User: The target is acyl carrier protein from Bacteroidales: IFTMEINEFIEKFAEVVEVEDASALNADTKFRDLDEWSSLAGLSVITMFDEDFNVELTVAEFRQAVTVGDLYNMLEK

The starting nanobody is: EVQLVESGGGQVETGGSLRLSCQASGSYSSISFIAWFRQRPGKEREFVATILMKSGSITYGSSVKGRFTISRDNAKSTVYLQMNSLKPEDTAVYYCYALYRGGRSWGQGTQVTVSS

A model of the two together, with the target as the first chain:
Amino acid sequence: IFTMEINEFIEKFAEVVEVEDASALNADTKFRDLDEWSSLAGLSVITMFDEDFNVELTVAEFRQAVTVGDLYNMLEK
Amino acid sequence: EVQLVESGGGQVETGGSLRLSCQASGSYSSISFIAWFRQRPGKEREFVATILMKSGSITYGSSVKGRFTISRDNAKSTVYLQMNSLKPEDTAVYYCYALYRGGRSWGQGTQVTVSS
Repeated sequence: IFTMEINEFIEKFAEVVEVEDASALNADTKFRDLDEWSSLAGLSVITMFDEDFNVELTVAEFRQAVTVGDLYNMLEK
Repeated sequence: EVQLVESGGGQVETGGSLRLSCQASGSYSSISFIAWFRQRPGKEREFVATILMKSGSITYGSSVKGRFTISRDNAKSTVYLQMNSLKPEDTAVYYCYALYRGGRSWGQGTQVTVSS
């Protein structure tokens, strides 16, 4: 059973991507449009899924996500 | 802490091959992923390839897919980049990068020059 709140996920995401102002993020944010976004950010997010949530997110699955909310929904199997 | 040392760069003709090595020292088992990046003259660093150390999952940048192969030898704490069918646009400084718990590290870079 999945129990993490989306706001808690957004805070982890912001930390991993090193977003300066996390309060500007929400579920509808297109994360590739963030100034902080880079290929390193993408690899760090995939690693966060594996290490912090025990979810193996493939690169192909990651490429399907557009918004932060899309990523949050991928925490479910 | 993890330190990275790249080697294997050099000059090669178009169509040739080189194999780069990224040797890690320190806490190799703490590394989450190792990736190769390159910086072509006048350009920003761009992603080349990565391997996730836990799962072994491998990803390539679109410009190198089919020509480059990433691999590892955990006994030697080393990740390799086999570069085949090299082109002049592959000329760059190649860097390895590690993300680990407690930090992140770049290597010093190794020059690859592909002549026509």

Advisor: All structures and binding outcomes here come from computational predictions, not measurements.

User: Numbering each chain sequentially, nanobody Ala35 in CDR1 grazes target Leu43, and Thr59 in CDR2 grazes target Val59. How is binding affected by Ala35Ile with Thr59Val?

Advisor: Negatively, by prediction. No reliable pose emerges. Isoleucine may crowd the interface, but either edit could be responsible.

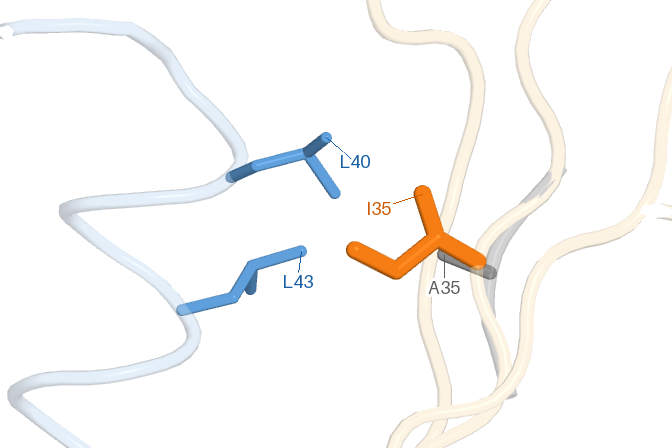
Ala35Ile, overlaid on the parent's pose near target Leu40 and Leu43, with the old side chain gray, the new orange and target residues blue. Dashes in these pictures mark polar contacts in a single prediction; some don't hold up in repeat predictions, and the text doesn't count them.

User: Leu52 in CDR2 lightly touches target Ile46 and Thr47. Does Leu52Glu bind more tightly or more loosely than the parent?

Advisor: More loosely, the prediction says, with no dependable pose. A carboxylate probably suits neither that helix surface nor the nearby target Asp50.

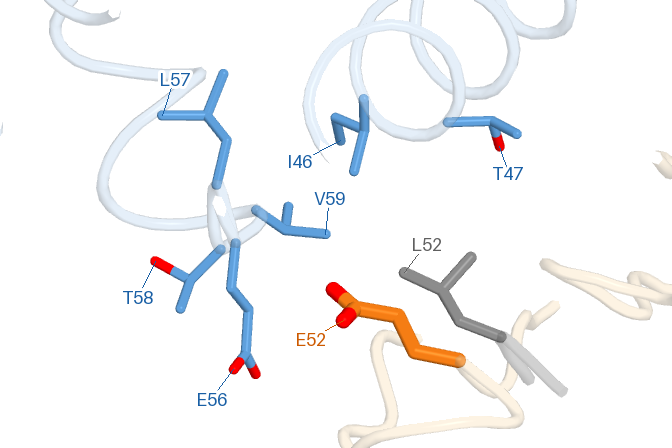
Leu52Glu near target Ile46 and Thr47.

User: Ala35 skims target Leu43, while Leu99 in CDR3 rests against target Ser44. How does Ala35Gly with Leu99Ala fare?

Advisor: It is predicted to fare worse, and its placement is uncertain. Both edits remove nonpolar surface, which may weaken packing.

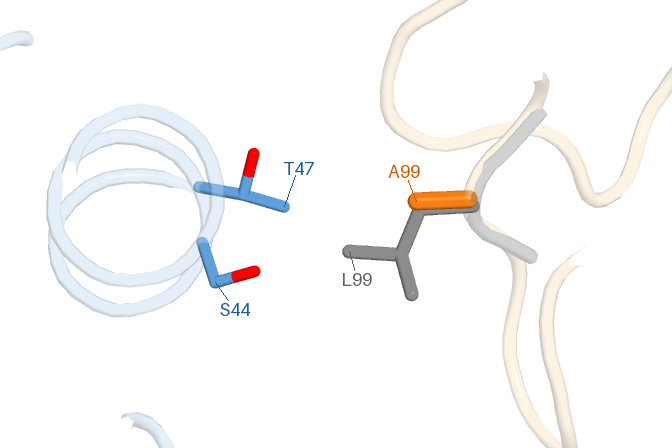
Leu99Ala, overlaid on the parent's pose near target Ser44 and Thr47.

User: In CDR2, Lys54 just reaches target Asp50, and Thr59 just reaches target Val59. Does Lys54Arg with Thr59Phe outperform the parent?

Advisor: Yes, by a large predicted margin, and it becomes the parent. Arg54 forms a salt bridge with target Asp50, hydrogen-bonds to that residue's backbone and to target Asn54, and lies against target Glu51. Phe59 covers target Ile46 and Val59. Arginine's multiple donors and phenylalanine's broad ring plausibly turn glancing contacts into substantial ones, though their shares are unknown.

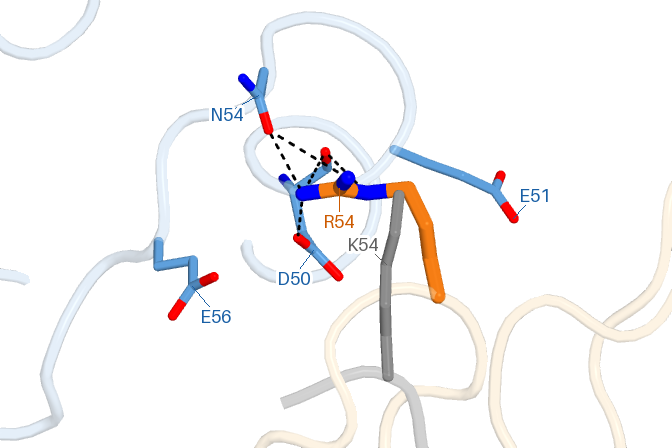
Lys54Arg near target Asp50, Glu51 and Asn54.

User: Ser32 in CDR1 hydrogen-bonds to target Glu51, and Arg104 in CDR3 pairs with target Glu18. What do Ser32Lys and Arg104Lys do to binding?

Advisor: They improve predicted binding, and both are kept. Lys32 leans on target Glu51 in place of the hydrogen bond, while Lys104 preserves the salt bridge. Extra positive charge may suit this acidic target, but the contacts don't clearly explain the gain.

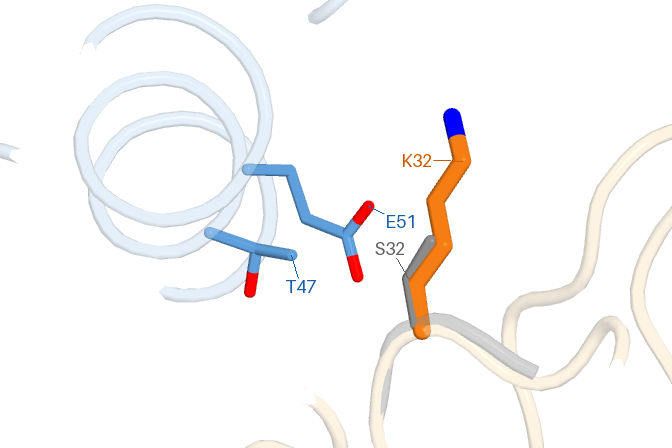
Ser32Lys near target Thr47 and Glu51.

User: Ser55 in CDR2 hydrogen-bonds to target Asp50 and touches target Glu56. Is Ser55Asp tighter or looser?

Advisor: Far looser in the prediction, without a credible pose. Aspartate cannot ordinarily donate a side-chain hydrogen bond, and both acidic neighbours probably repel it.

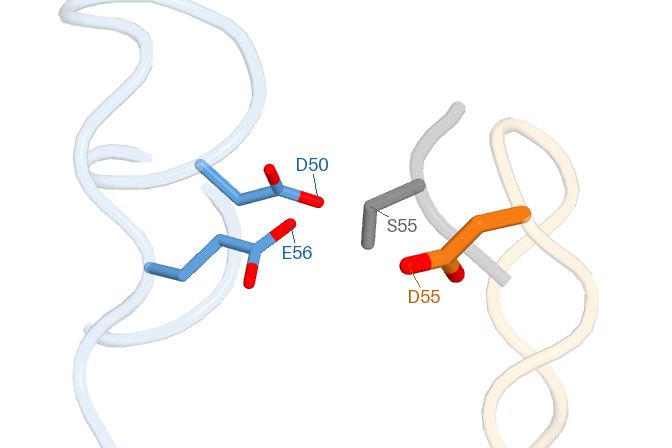
Ser55Asp near target Asp50 and Glu56.

User: Arg54 engages target Asp50, Glu51 and Asn54, while Ser57 in CDR2 brushes target Glu56. How does Arg54Lys with Ser57Phe compare?

Advisor: Its computed binding is much worse. Lys54 keeps the hydrogen bonds but loses the salt bridge, and Phe57 only grazes target Leu57. Lysine may fit less well, or the ring may disturb the loop.

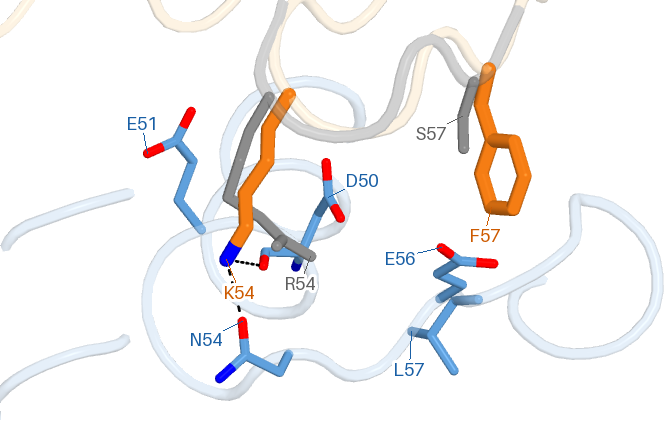
Arg54Lys and Ser57Phe near target Asp50, Asn54, Glu56 and Leu57.

User: Phe33 in CDR1 sits against target Leu43 and Thr47. Does Phe33Ala beat the parent?

Advisor: It does, by prediction, and becomes the new parent. Ala33 hardly touches either residue, but nanobody Ser57 gains a hydrogen bond to target Glu56, and Phe59 reaches target Leu57. Although some packing is lost elsewhere, removing the ring may let CDR2 settle better.

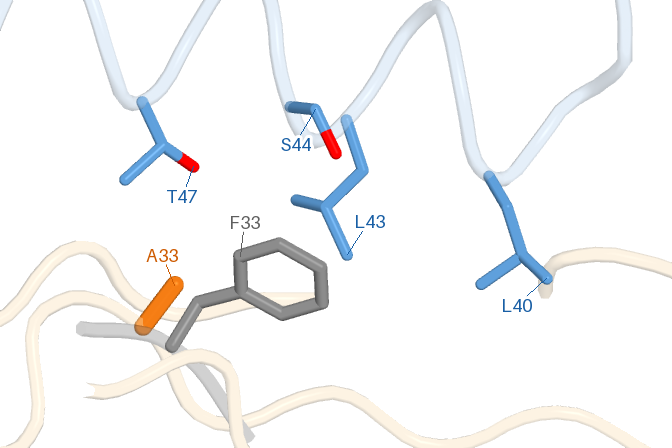
Phe33Ala near target Leu43 and Thr47.

User: In CDR3, Tyr97 lies on target Leu40 and Leu43, and Arg101 forms a salt bridge with target Glu51. How do Tyr97Trp and Arg101Asn affect binding?

Advisor: Very negatively, as modelled. Trp97 still meets both leucines, but Asn101 makes no stable contact. The lost charge pair is a plausible cause, though the larger ring could also matter.

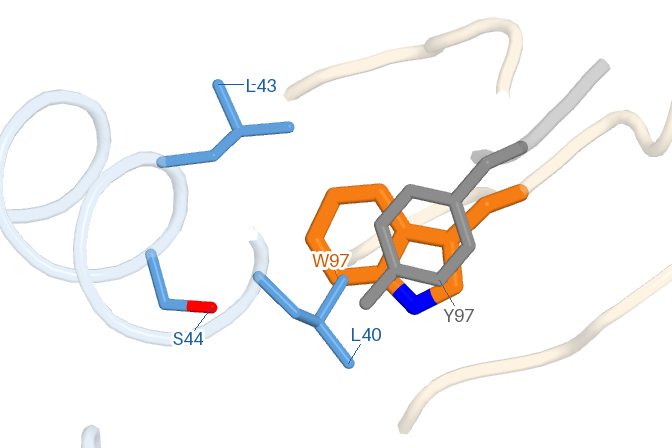
Tyr97Trp near target Leu40 and Leu43.

User: Does Tyr97Thr alone, replacing the ring on those leucines, tighten or loosen binding?

Advisor: It greatly loosens predicted binding. Thr97 has no lasting target contact, and nanobody Arg101 loses its salt bridge. Threonine seems too short to cover this hydrophobic patch.

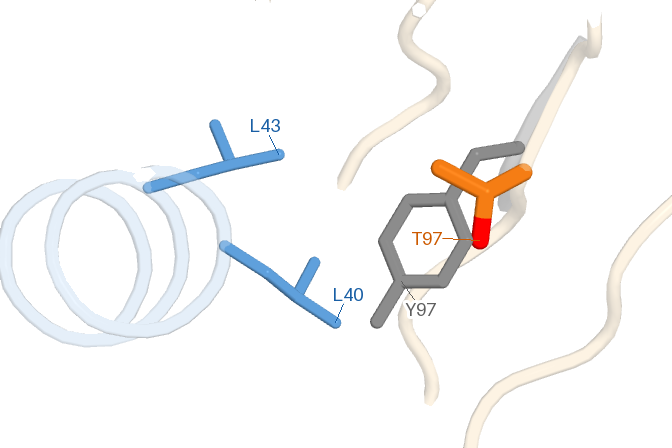
Tyr97Thr near target Leu40 and Leu43.

User: Leu52 now nestles against target Thr47 and Asp50. How does Leu52Ser fare?

Advisor: Far worse, according to the prediction. Ser52 hydrogen-bonds to target Asp50 but gives up leucine's packing, and Phe59 loses target Leu57. The new bond apparently cannot replace that nonpolar bulk.

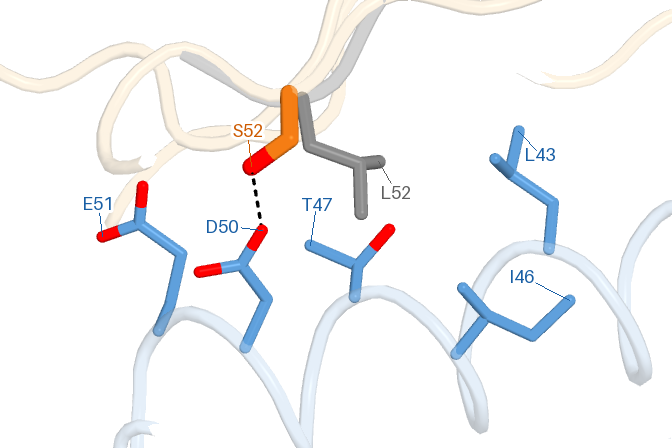
Leu52Ser near target Thr47 and Asp50.

User: Ser55 bonds to target Asp50 and touches target Glu56, while Leu99 covers target Ser44 and Thr47. Is Ser55Asn with Leu99Thr an improvement?

Advisor: No, it is predicted to underperform badly. Asn55 hydrogen-bonds to both acidic residues but loses the backbone hydrogen bond, and Thr99 only skims target Thr47. Arg101's salt bridge also disappears. Either edit could be loosening the fit.

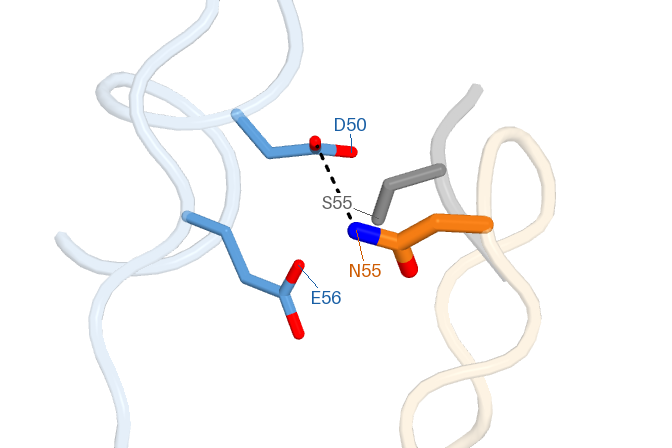
Ser55Asn near target Asp50 and Glu56.

User: What happens when Leu52Phe replaces the leucine lying against target Thr47 and Asp50?

Advisor: Predicted binding weakens. Phe52 contacts target Leu43, Ile46 and Thr47 but leaves Asp50. Shape seems to matter as well as hydrophobicity.

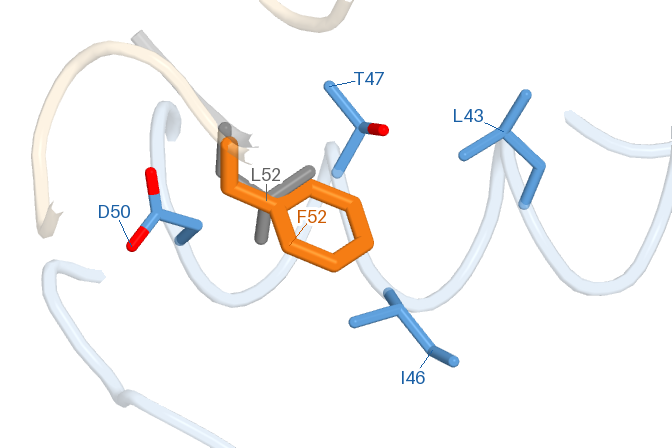
Leu52Phe near target Leu43, Ile46, Thr47 and Asp50.

User: Is Leu52His, at that same spot, tighter or looser?

Advisor: Looser, as computed. His52 keeps both contacts and adds a hydrogen bond to target Thr47, yet Arg101's salt bridge and Arg54's packing against target Asp50 vanish. A rigid, polar ring may shift the surrounding interface.

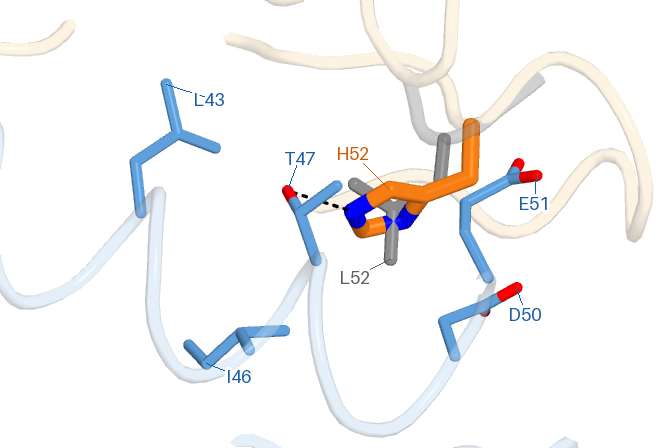
Leu52His near target Thr47 and Asp50.

User: Lys32 lies along target Thr47 and Glu51. How does Lys32Tyr compare with the parent?

Advisor: It is predicted to do worse. Tyr32 touches the same residues, but Arg101 no longer pairs with target Glu51. Losing positive charge beside that glutamate may be the cost.

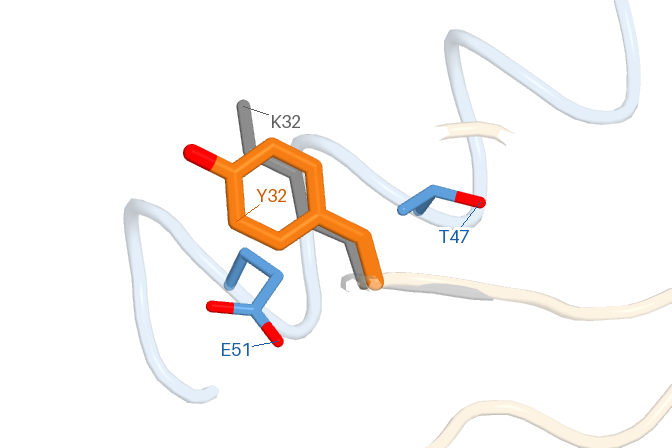
Lys32Tyr near target Thr47 and Glu51.

User: Leu52 contacts target Thr47 and Asp50, and Tyr97 covers target Leu40 and Leu43. Does Leu52Asn with Tyr97Ser outperform the parent?

Advisor: No, predicted binding is far poorer, with no trustworthy pose. Small polar side chains probably strip away packing at both sites, consistent with the single edits.

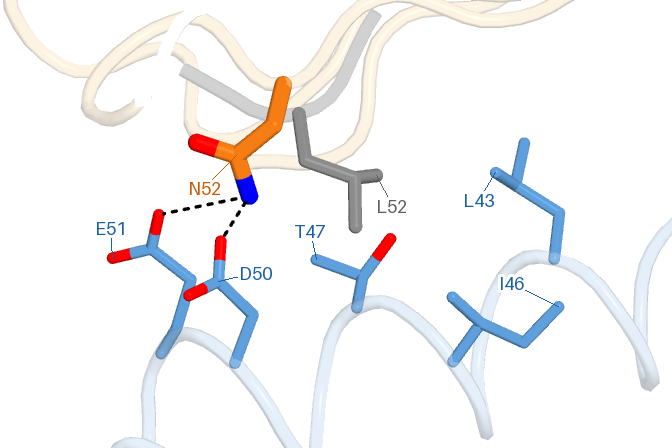
Leu52Asn near target Thr47 and Asp50.

User: Arg54 holds target Asp50 and Asn54, and Ser55 meets target Asp50 and Glu56. How is binding affected by Arg54His with Ser55Asn?

Advisor: It drops sharply in the prediction. Both new residues hydrogen-bond to target Asp50, but the salt bridge and their contacts with target Asn54 and Glu56 are gone. Shorter and mostly neutral, histidine probably cannot replace arginine, though Asn55 may contribute.

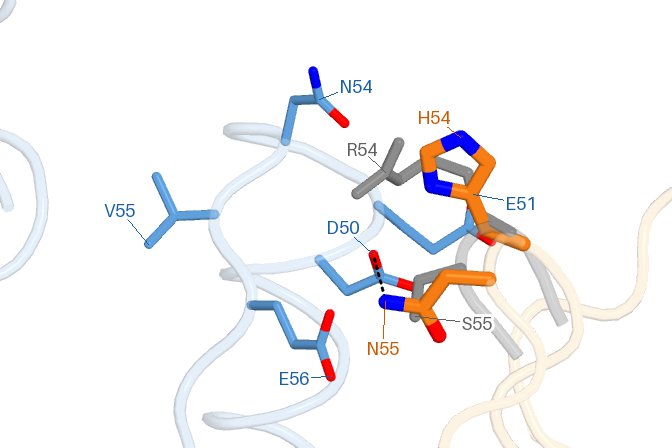
Arg54His and Ser55Asn near target Asp50, Asn54 and Glu56.

User: Which design is best overall?

Advisor: The variant carrying Ser32Lys, Phe33Ala, Lys54Arg, Thr59Phe and Arg104Lys has a confidently modelled interface and is predicted to bind far better than the starting nanobody.

Its sequence is: EVQLVESGGGQVETGGSLRLSCQASGSYSSIKAIAWFRQRPGKEREFVATILMRSGSIFYGSSVKGRFTISRDNAKSTVYLQMNSLKPEDTAVYYCYALYRGGKSWGQGTQVTVSS

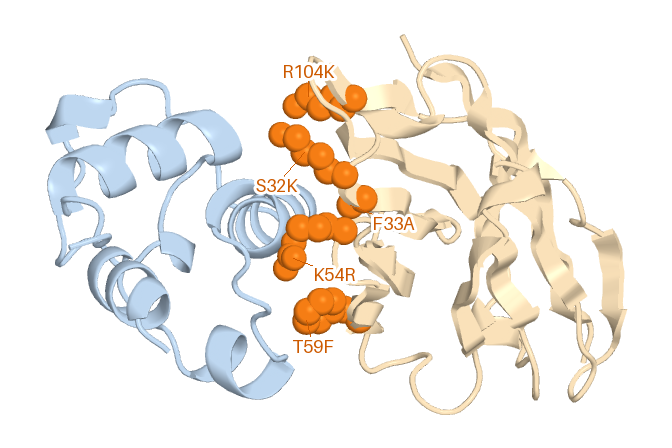
The final complex, with the target pale blue, the nanobody pale orange and side chains that differ from the start as orange spheres.

User: What does this target want from a binder?

Advisor: The predictions favor nonpolar packing along the target helix from Leu40 to Thr47, bordered by positive charges and hydrogen-bond donors. On the nanobody, that means Tyr97 and framework Phe37 over target Leu40 and Leu43, leucines at 52 and 99 against target Thr47, and Phe59 against target Ile46 and Val59. Position 33 does better as alanine than as phenylalanine.

For the target's acidic residues, they favor nanobody Arg54 and a small, neutral Ser55 at Asp50, Lys32 and Arg101 at Glu51, and Lys104 at Glu18. Several of these preferences rest on paired edits, so their individual weight is uncertain.

They disfavor negative charge at nanobody positions 52 and 55, small polar residues at 52 and 97, and rings at 32 and 52, even where a replacement adds a hydrogen bond.